Designing a nanobody against an L-PSP family endoribonuclease

How should a binder cover a mostly helical surface where acidic and basic side chains lie close to alanines, prolines and other nonpolar residues? That was the problem at this site on an endoribonuclease L-PSP family protein from Alphaproteobacteria. All structures and binding effects described here were computed rather than measured.

Target sequence: MTNGRGLSPPFFVEGIMTITRIHSGGPYETKVGYCRAVVAGGFVHVAGTVGEGETVEDQCRAALETVRSALDRAGTSLANAVRVTYYLPDRAEFEPCWPILAAAFGDDPPAATMIECGLIDPKYRIEIEVTALAG

Starting nanobody: QVQLQESGGGLEQPGGSLRLSCATSGVTDNIRDIGWYRQAPGKQRELVATFLGDYKAAYADFVEGRFTISRDNAKNTVYLQMNGLRPEDTAVYYCHAFTYDDDTGKSESYWGQGTQVTVSS

This is the structural model for those sequences.
């Protein structure tokens, strides 16, 4: 191994090897061992995000605003999203969110997946996971 | 707190037009989304049209180009111009505002009292 490692350690490029963690103070971050977002390797990985609200649309809006805020703190934006995954306990509730999602992502659409599955608390009706290019 | 007051509903013939208004007041600085939902008897409330973030407008598919959302910021009022009305557009139309506070991460939804739109058959 060069340093490369015959000279290896000095070849580490600051920033490429750095992991930055963004915390939001949510009730489970310390308890479960996660943070709002991680910046590493040219990407921002935002934790799976739920929102409050009586309707799935309101929960979707709240989750997206939390994701947007995390991306802003990381120096990037939803326009740089490259992957999004949606988790819904009821697949029929995805379509009511389409206008919201189209407006949030439609100009610069990421690769997307939607999965029907249970969420950690039955009150949640959508969870959104986003990865974006770092700014 | 955000307060929302709708007006402009009424009875129309198929193919007719109505313009709904939603006056906003109170603490409006944190409004991110504002627009219109509707609820027909026995059905779930559904999005009709909304402004999302910085002036993007979104419409439900059933609108099919017939409705236009607009706003007058000087009057703190959002409008829904409804053209080509159909009997299936009969519903109570609600103004809805969504707020998000960047400092606290808290969000809230506010609803008006609703205005009835009836399209005769």
């Amino acid at each position: 191994m060069t340093n490369g490692r015959g000279l290896s350690p000095p070849f580490f490029v600051e920033g490429i090897m750095t992991i930055t963690r963004i915390h939001s103070g949510g009730p489970y971050e310390t308890k479960v061992g996660y943070c709002r977002a991680v910046v590493a390797g040219g990407f921002v990985h935002v934790a799976g995000t739920v929102g409050e609200g009586e309707t799935v649309e309101d929960q979707c809006r709240a989750a997206l605003e939390t994701v947007r805020s995390a991306l802003d703190r990381a120096g990037t934006s939803l326009a740089n999203a490259v992957r999004v995954t949606y988790y819904l306990p009821d697949r029929a509730e995805f379509e009511p969110c389409w206008p919201i999602l189209a407006a949030a992502f439609g100009d610069d659409p990421p690769a997307a997946t939607m999965i029907e599955c249970g969420l950690i608390d039955p009150k949640y009706r959508i969870e959104i996971e986003v990865t974006a290019l770092a700014g | 707190q955000v307060q929302l007051q709708e007006s402009g509903g009424g009875l129309e013939q198929p193919g007719g037009s109505l313009r709904l208004s939603c006056a906003t007041s109170g603490v409006t600085d944190n409004i991110r989304d504002i627009g219109w939902y509707r609820q027909a008897p026995g059905k779930q409330r559904e999005l009709v049209a909304t402004f999302l973030g910085d002036y993007k407008a979104a419409y439900a598919d059933f609108v099919e180009g017939r409705f236009t959302i607009s706003r007058d910021n000087a009057k703190n009022t959002v409008y829904l111009q409804m053209n080509g009305l159909r009997p299936e557009d009969t519903a109570v139309y609600y103004c809805h505002a969504f707020t998000y506070d960047d400092d606290t991460g808290k969000s809230e939804s506010y609803w008006g009292q609703g205005t009835q739109v009836t399209v005769s058959s």

Residues are numbered sequentially along each chain, not by an antibody scheme, and all substitutions were in the nanobody.

Round 1. S109E, in CDR3, was predicted to impair binding. Ser109 had hydrogen-bonded to the target's Asp58. The variant could not be placed reliably, so repulsion between the new glutamate and that aspartate is only an inference.

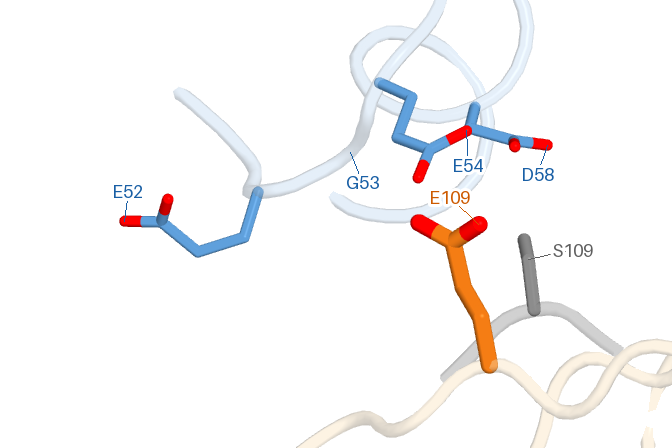
S109E near target Glu52, Glu54 and Asp58, with the old side chain gray, the new one orange and target residues blue. The close-ups each come from a single predicted structure, whose polar contacts are dashed; the text goes by what most predictions agree on, which may be fewer bonds.

Round 2. R32P in CDR1 with F98R in CDR3 was expected to reduce affinity. Arg32 had formed a salt bridge with target Glu65, while Phe98 lay against target Arg61, Ala62 and Glu65. No dependable pose emerged, but proline cannot keep that bridge, and an arginine beside Arg61 could be repelled.

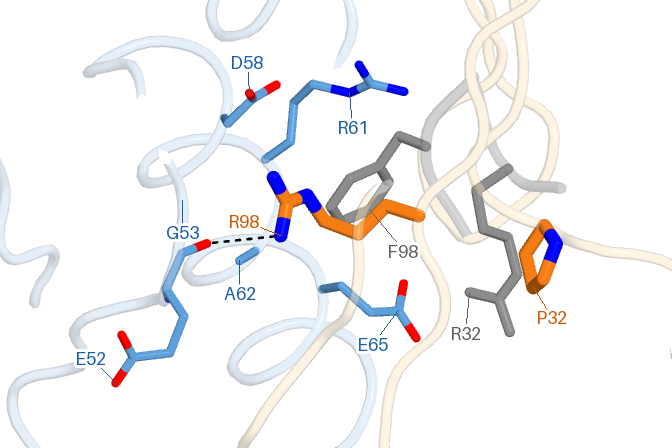
R32P and F98R, with target Asp58, Arg61, Ala62 and Glu65.

Round 3. K56S, in CDR2, was inferior by the score. Lys56 had rested on target Ala103, hydrogen-bonded to its backbone and paired with target Asp107. The new geometry was uncertain, though serine is probably too short to reach these partners.

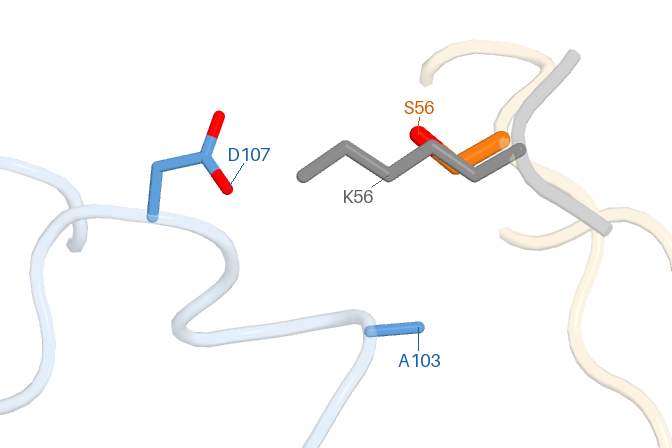
K56S beside target Ala103 and Asp107.

Round 4. D33Q in CDR1, combined with F98N, was predicted to impair binding. Asp33 had made a salt bridge with target Arg61, which Phe98 also touched. Losing the charge, the ring or both may have mattered, but there was no trustworthy complex to inspect.

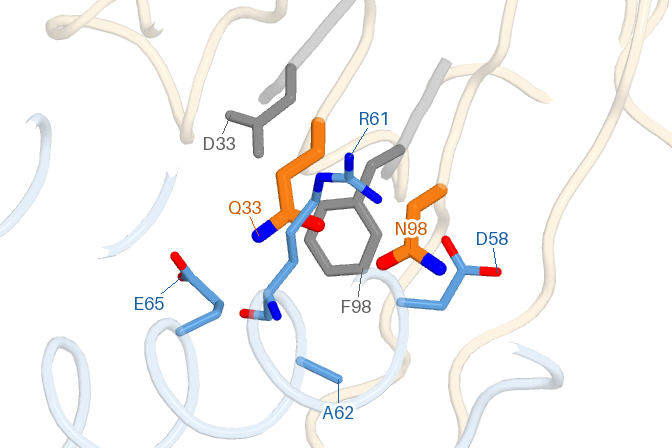
D33Q and F98N, with target Asp58, Arg61, Ala62 and Glu65.

Round 5. L52W in CDR2 with Y100F in CDR3 was predicted to improve binding greatly over the starting nanobody. Leu52 had contacted target Ile100 and Ala103. The larger Trp52 reached target Leu78, Ala103 and Ala104 and hydrogen-bonded to Glu65, suggesting that an indole suits this border between nonpolar and charged surface. Phe100 kept the tyrosine's contact with target Glu65 and added Thr66. Elsewhere, binder Arg32 and Asp102 engaged target Arg68, while binder Lys56 and His96 lost hydrogen bonds. Neither substitution could be credited alone, and both were carried forward.

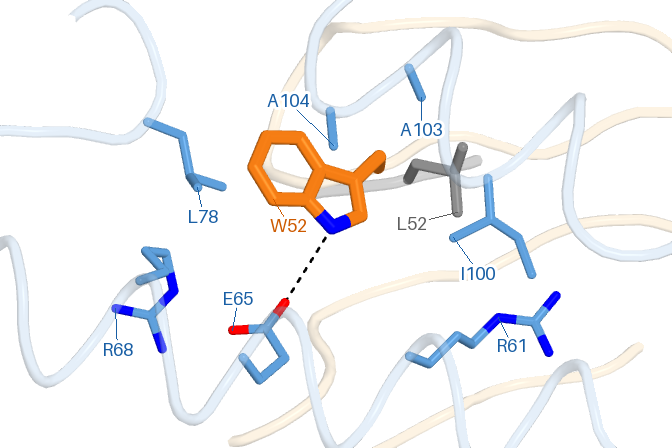
L52W among target Glu65, Leu78, Ile100, Ala103 and Ala104.

Round 6. Y59W in CDR2 with S109Y was far inferior by the score to the best design so far. Either ring at position 59 only grazed target Pro99. Tyr109 lay against target Glu54 and Asp58 but lacked serine's hydrogen bond, and binder Trp52 lost touch with target Leu78. A bulky ring may fit this acidic patch poorly, although binder His96 regained its hydrogen bond to Asp58.

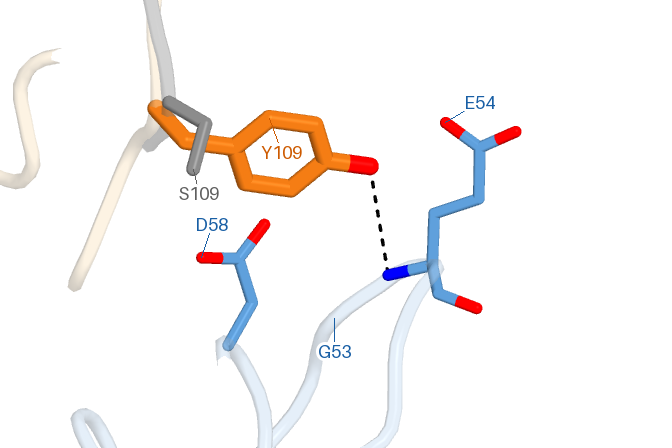
S109Y next to target Gly53, Glu54 and Asp58.

Round 7. F100K and S107H, both in CDR3, were expected to reduce affinity sharply. Phe100 had covered target Glu65 and Thr66, whereas Ser107 only skimmed target Glu52 and Ala62. The variant had no reliable placement. Lysine might look like a partner for Glu65, but a flat ring was perhaps more useful there.

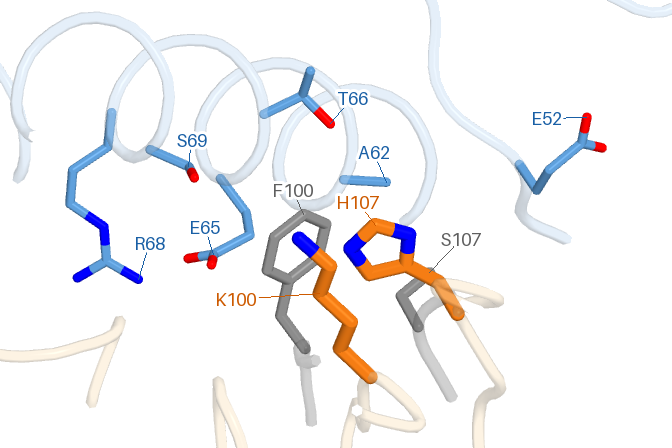
F100K and S107H, with target Glu52, Ala62, Glu65 and Thr66.

Round 8. F100L with S107T was predicted to impair binding severely. Even these conservative changes left the pose unresolved. Leucine may not reproduce the ring's fit over target Glu65 and Thr66, though the branched threonine could also have disturbed the loop.

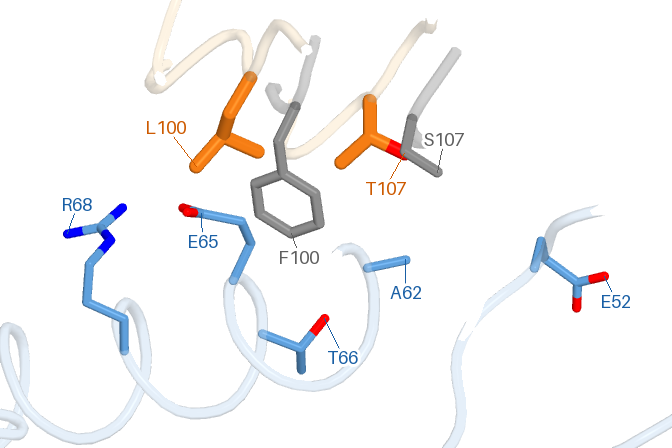
F100L and S107T near target Glu52, Ala62, Glu65 and Thr66.

Round 9. D102T, in CDR3, was expected to reduce affinity. The salt bridge from Asp102 to target Arg68 disappeared, and threonine found no lasting contact. Binder Arg32 also came away from Arg68, so the aspartate may have helped hold that arginine in place.

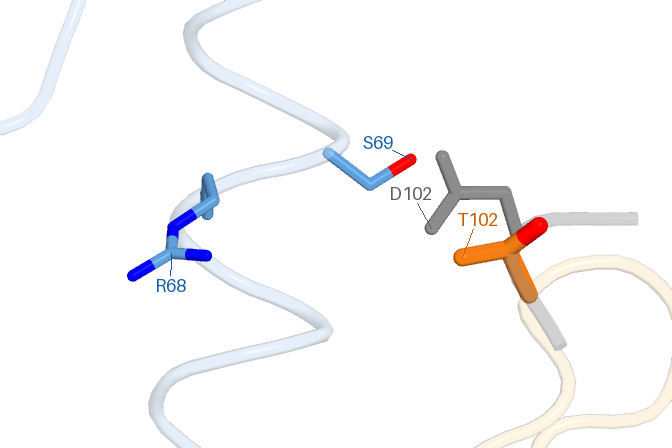
D102T beside target Arg68 and Ser69.

Round 10. D29S in CDR1 with A57P in CDR2 was inferior by the score. Neither position made steady contact before or after. Binder Trp52 exchanged its packing against target Leu78 for Leu64, Glu65 and Ile100, but the contacts do not clearly explain the result.

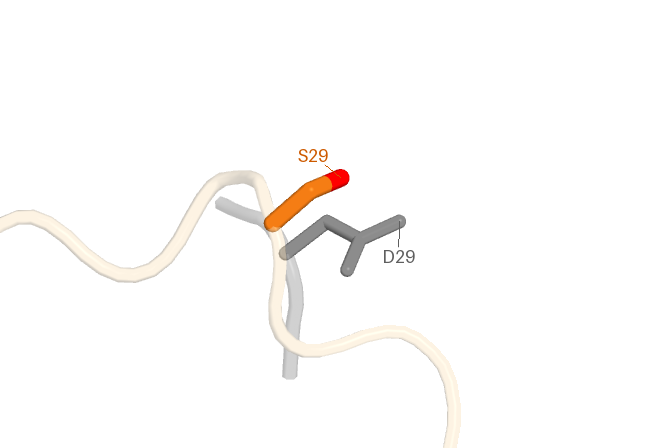
D29S, with no target residue near enough to draw.

Round 11. A58M in CDR2 with F100Q was predicted to impair binding substantially. Ala58 had sat against target Pro99 and Ala103, where methionine may be too large, and glutamine removed the ring covering target Glu65 and Thr66. Without a credible pose, both explanations remained tentative.

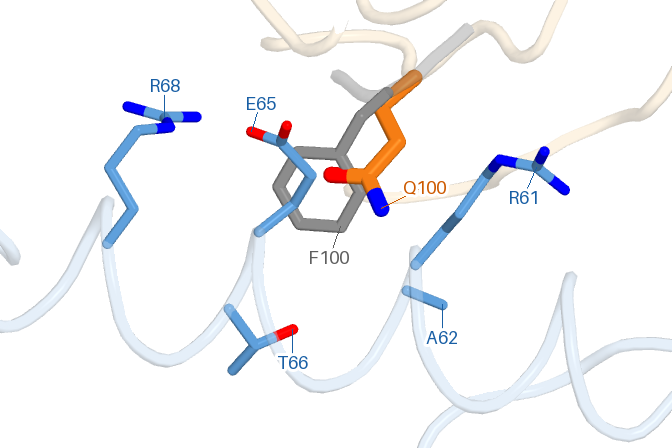
F100Q, overlaid on the earlier design's pose, near target Glu65, Thr66 and Arg68.

Round 12. F100K with D102Q was far inferior by the score. The pair removed both the aromatic side chain at target Glu65 and Thr66 and the charge that paired with target Arg68. Either loss could have contributed, and the binding arrangement was left uncertain.

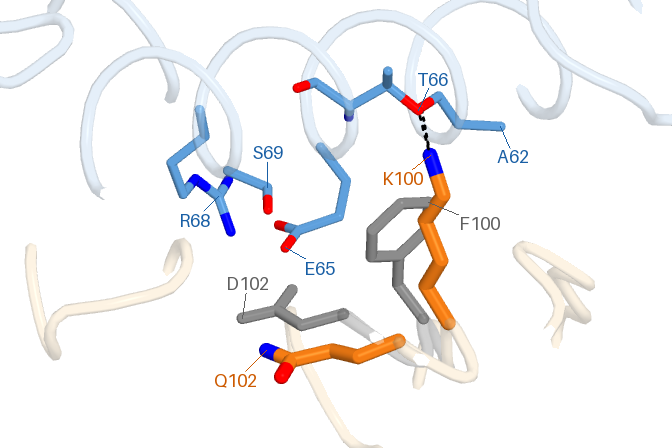
F100K and D102Q, with target Glu65, Thr66, Arg68 and Ser69.

Round 13. F98Q with F100L was expected to reduce affinity greatly. Together the phenylalanines had covered a helical stretch of the target comprising Asp58, Arg61, Ala62, Glu65 and Thr66. No convincing complex was obtained, plausibly because CDR3 relied on those rings to seat itself.

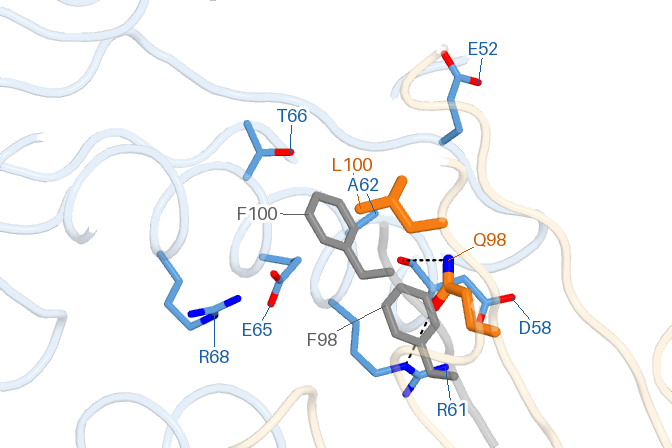
F98Q and F100L along target Asp58, Arg61, Ala62, Glu65 and Thr66.

Round 14. D33E with Y59R was predicted to impair binding markedly. Glu33 preserved the salt bridge to target Arg61 but no longer packed against it, and Arg59 lost tyrosine's faint contact with target Pro99. These modest changes do not readily account for so large a drop.

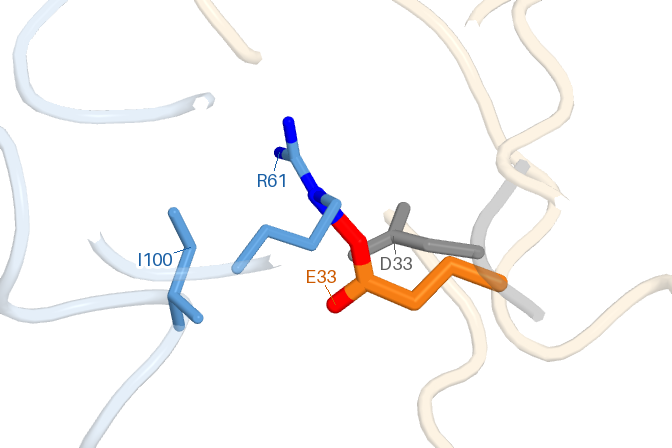
D33E near target Arg61 and Ile100.

Round 15. K56R with H96Y, in CDR3, was expected to enhance affinity relative to the round 5 design. Arg56 gave up the salt bridge to target Asp107, but hydrogen-bonded to the backbone of target Ala103 and Ala104 and lay against Ala103 and Gly106. His96 had scarcely reached target Asp58 and Arg61, whereas Tyr96 hydrogen-bonded to both and leaned on Arg61. Longer reach at either position could explain the gain, which came despite binder Asp33 now lying near the like-charged target Glu65. Both substitutions were kept.

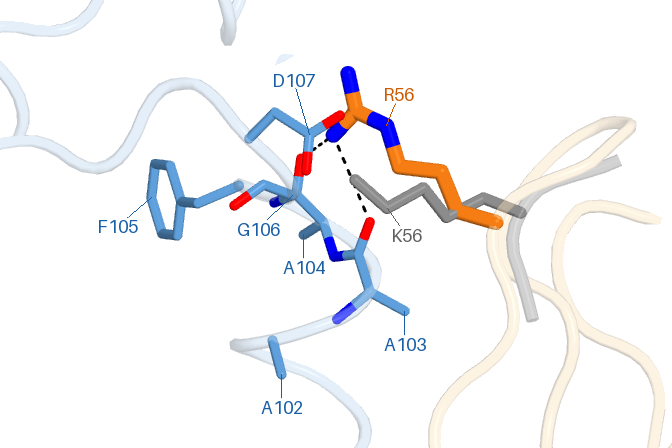
K56R beside target Ala103, Ala104, Gly106 and Asp107.

Round 16. D33F was predicted to improve binding. Asp33 had paired with target Arg61 at the cost of sitting near Glu65. Phe33 gave up that salt bridge and packed against target Arg61, Glu65 and Ile100, while binder Phe98 gained contact with target Asp58. Relief of repulsion and added nonpolar contact probably outweighed the lost pairing. This became the best design so far.

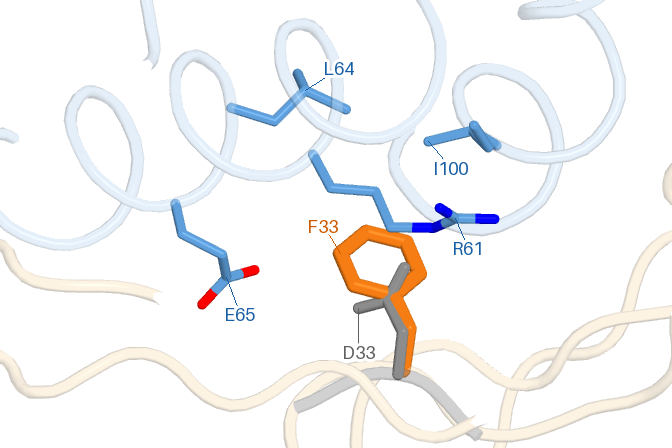
D33F among target Arg61, Leu64, Glu65 and Ile100.

Round 17. F33S with F100Y was far inferior by the score. Ser33 merely brushed target Arg61, giving up the ring's contacts with Glu65 and Ile100. Tyr100 stayed against target Glu65 and hydrogen-bonded to Thr66. Lost packing at position 33 seems a likely cause, though the added hydroxyl at position 100 may also have contributed.

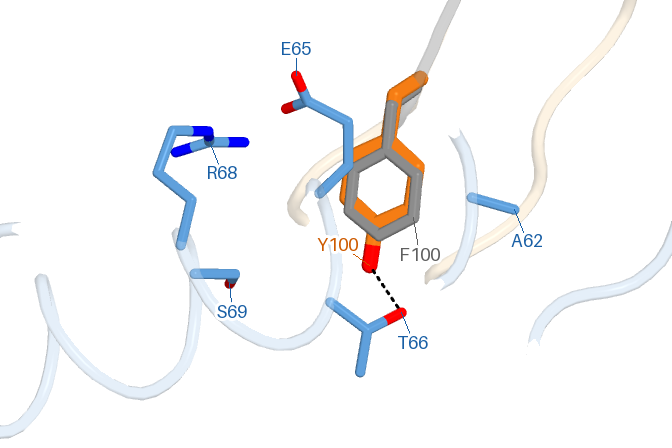
F100Y near target Glu65, Thr66 and Ser69.

The best design overall came from round 16 and carried D33F, L52W, K56R, H96Y and Y100F. It was predicted to bind far better than the starting nanobody, with a confidently modelled interface.

Final sequence: QVQLQESGGGLEQPGGSLRLSCATSGVTDNIRFIGWYRQAPGKQRELVATFWGDYRAAYADFVEGRFTISRDNAKNTVYLQMNGLRPEDTAVYYCYAFTFDDDTGKSESYWGQGTQVTVSS

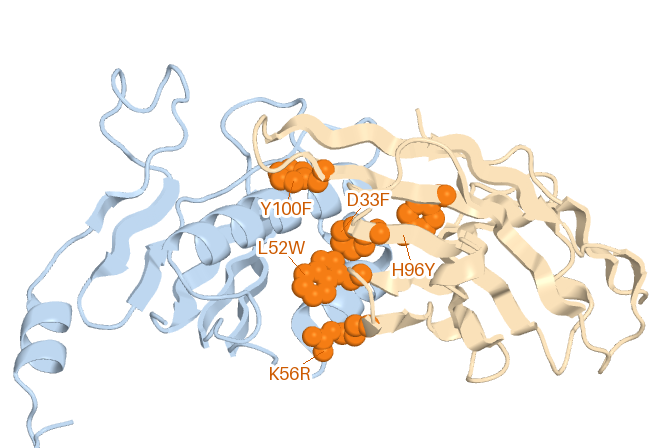
The final complex, with the target pale blue, the binder pale orange and side chains that differ from the start as orange spheres.

For this target, the predictions favored aromatic side chains laid across charged helical surface. Binder Phe33, Tyr96 and Phe98 gathered around target Arg61, Phe100 covered target Glu65 and Thr66, and Trp52 linked Glu65 to the target's nonpolar Leu78, Ala103 and Ala104. Of the retained substitutions, only D33F was tested alone. Around that core, the models preferred a long basic side chain at binder position 56 near target Ala103, an aspartate at 102 for target Arg68, and a small hydrogen-bonding serine at 109 for target Asp58.

The predictions argued against placing acids beside the target's Asp58 or Glu65 and against shortening binder position 56. Every variant that removed the ring at binder position 98 or 100 also fared worse, although each carried a second substitution.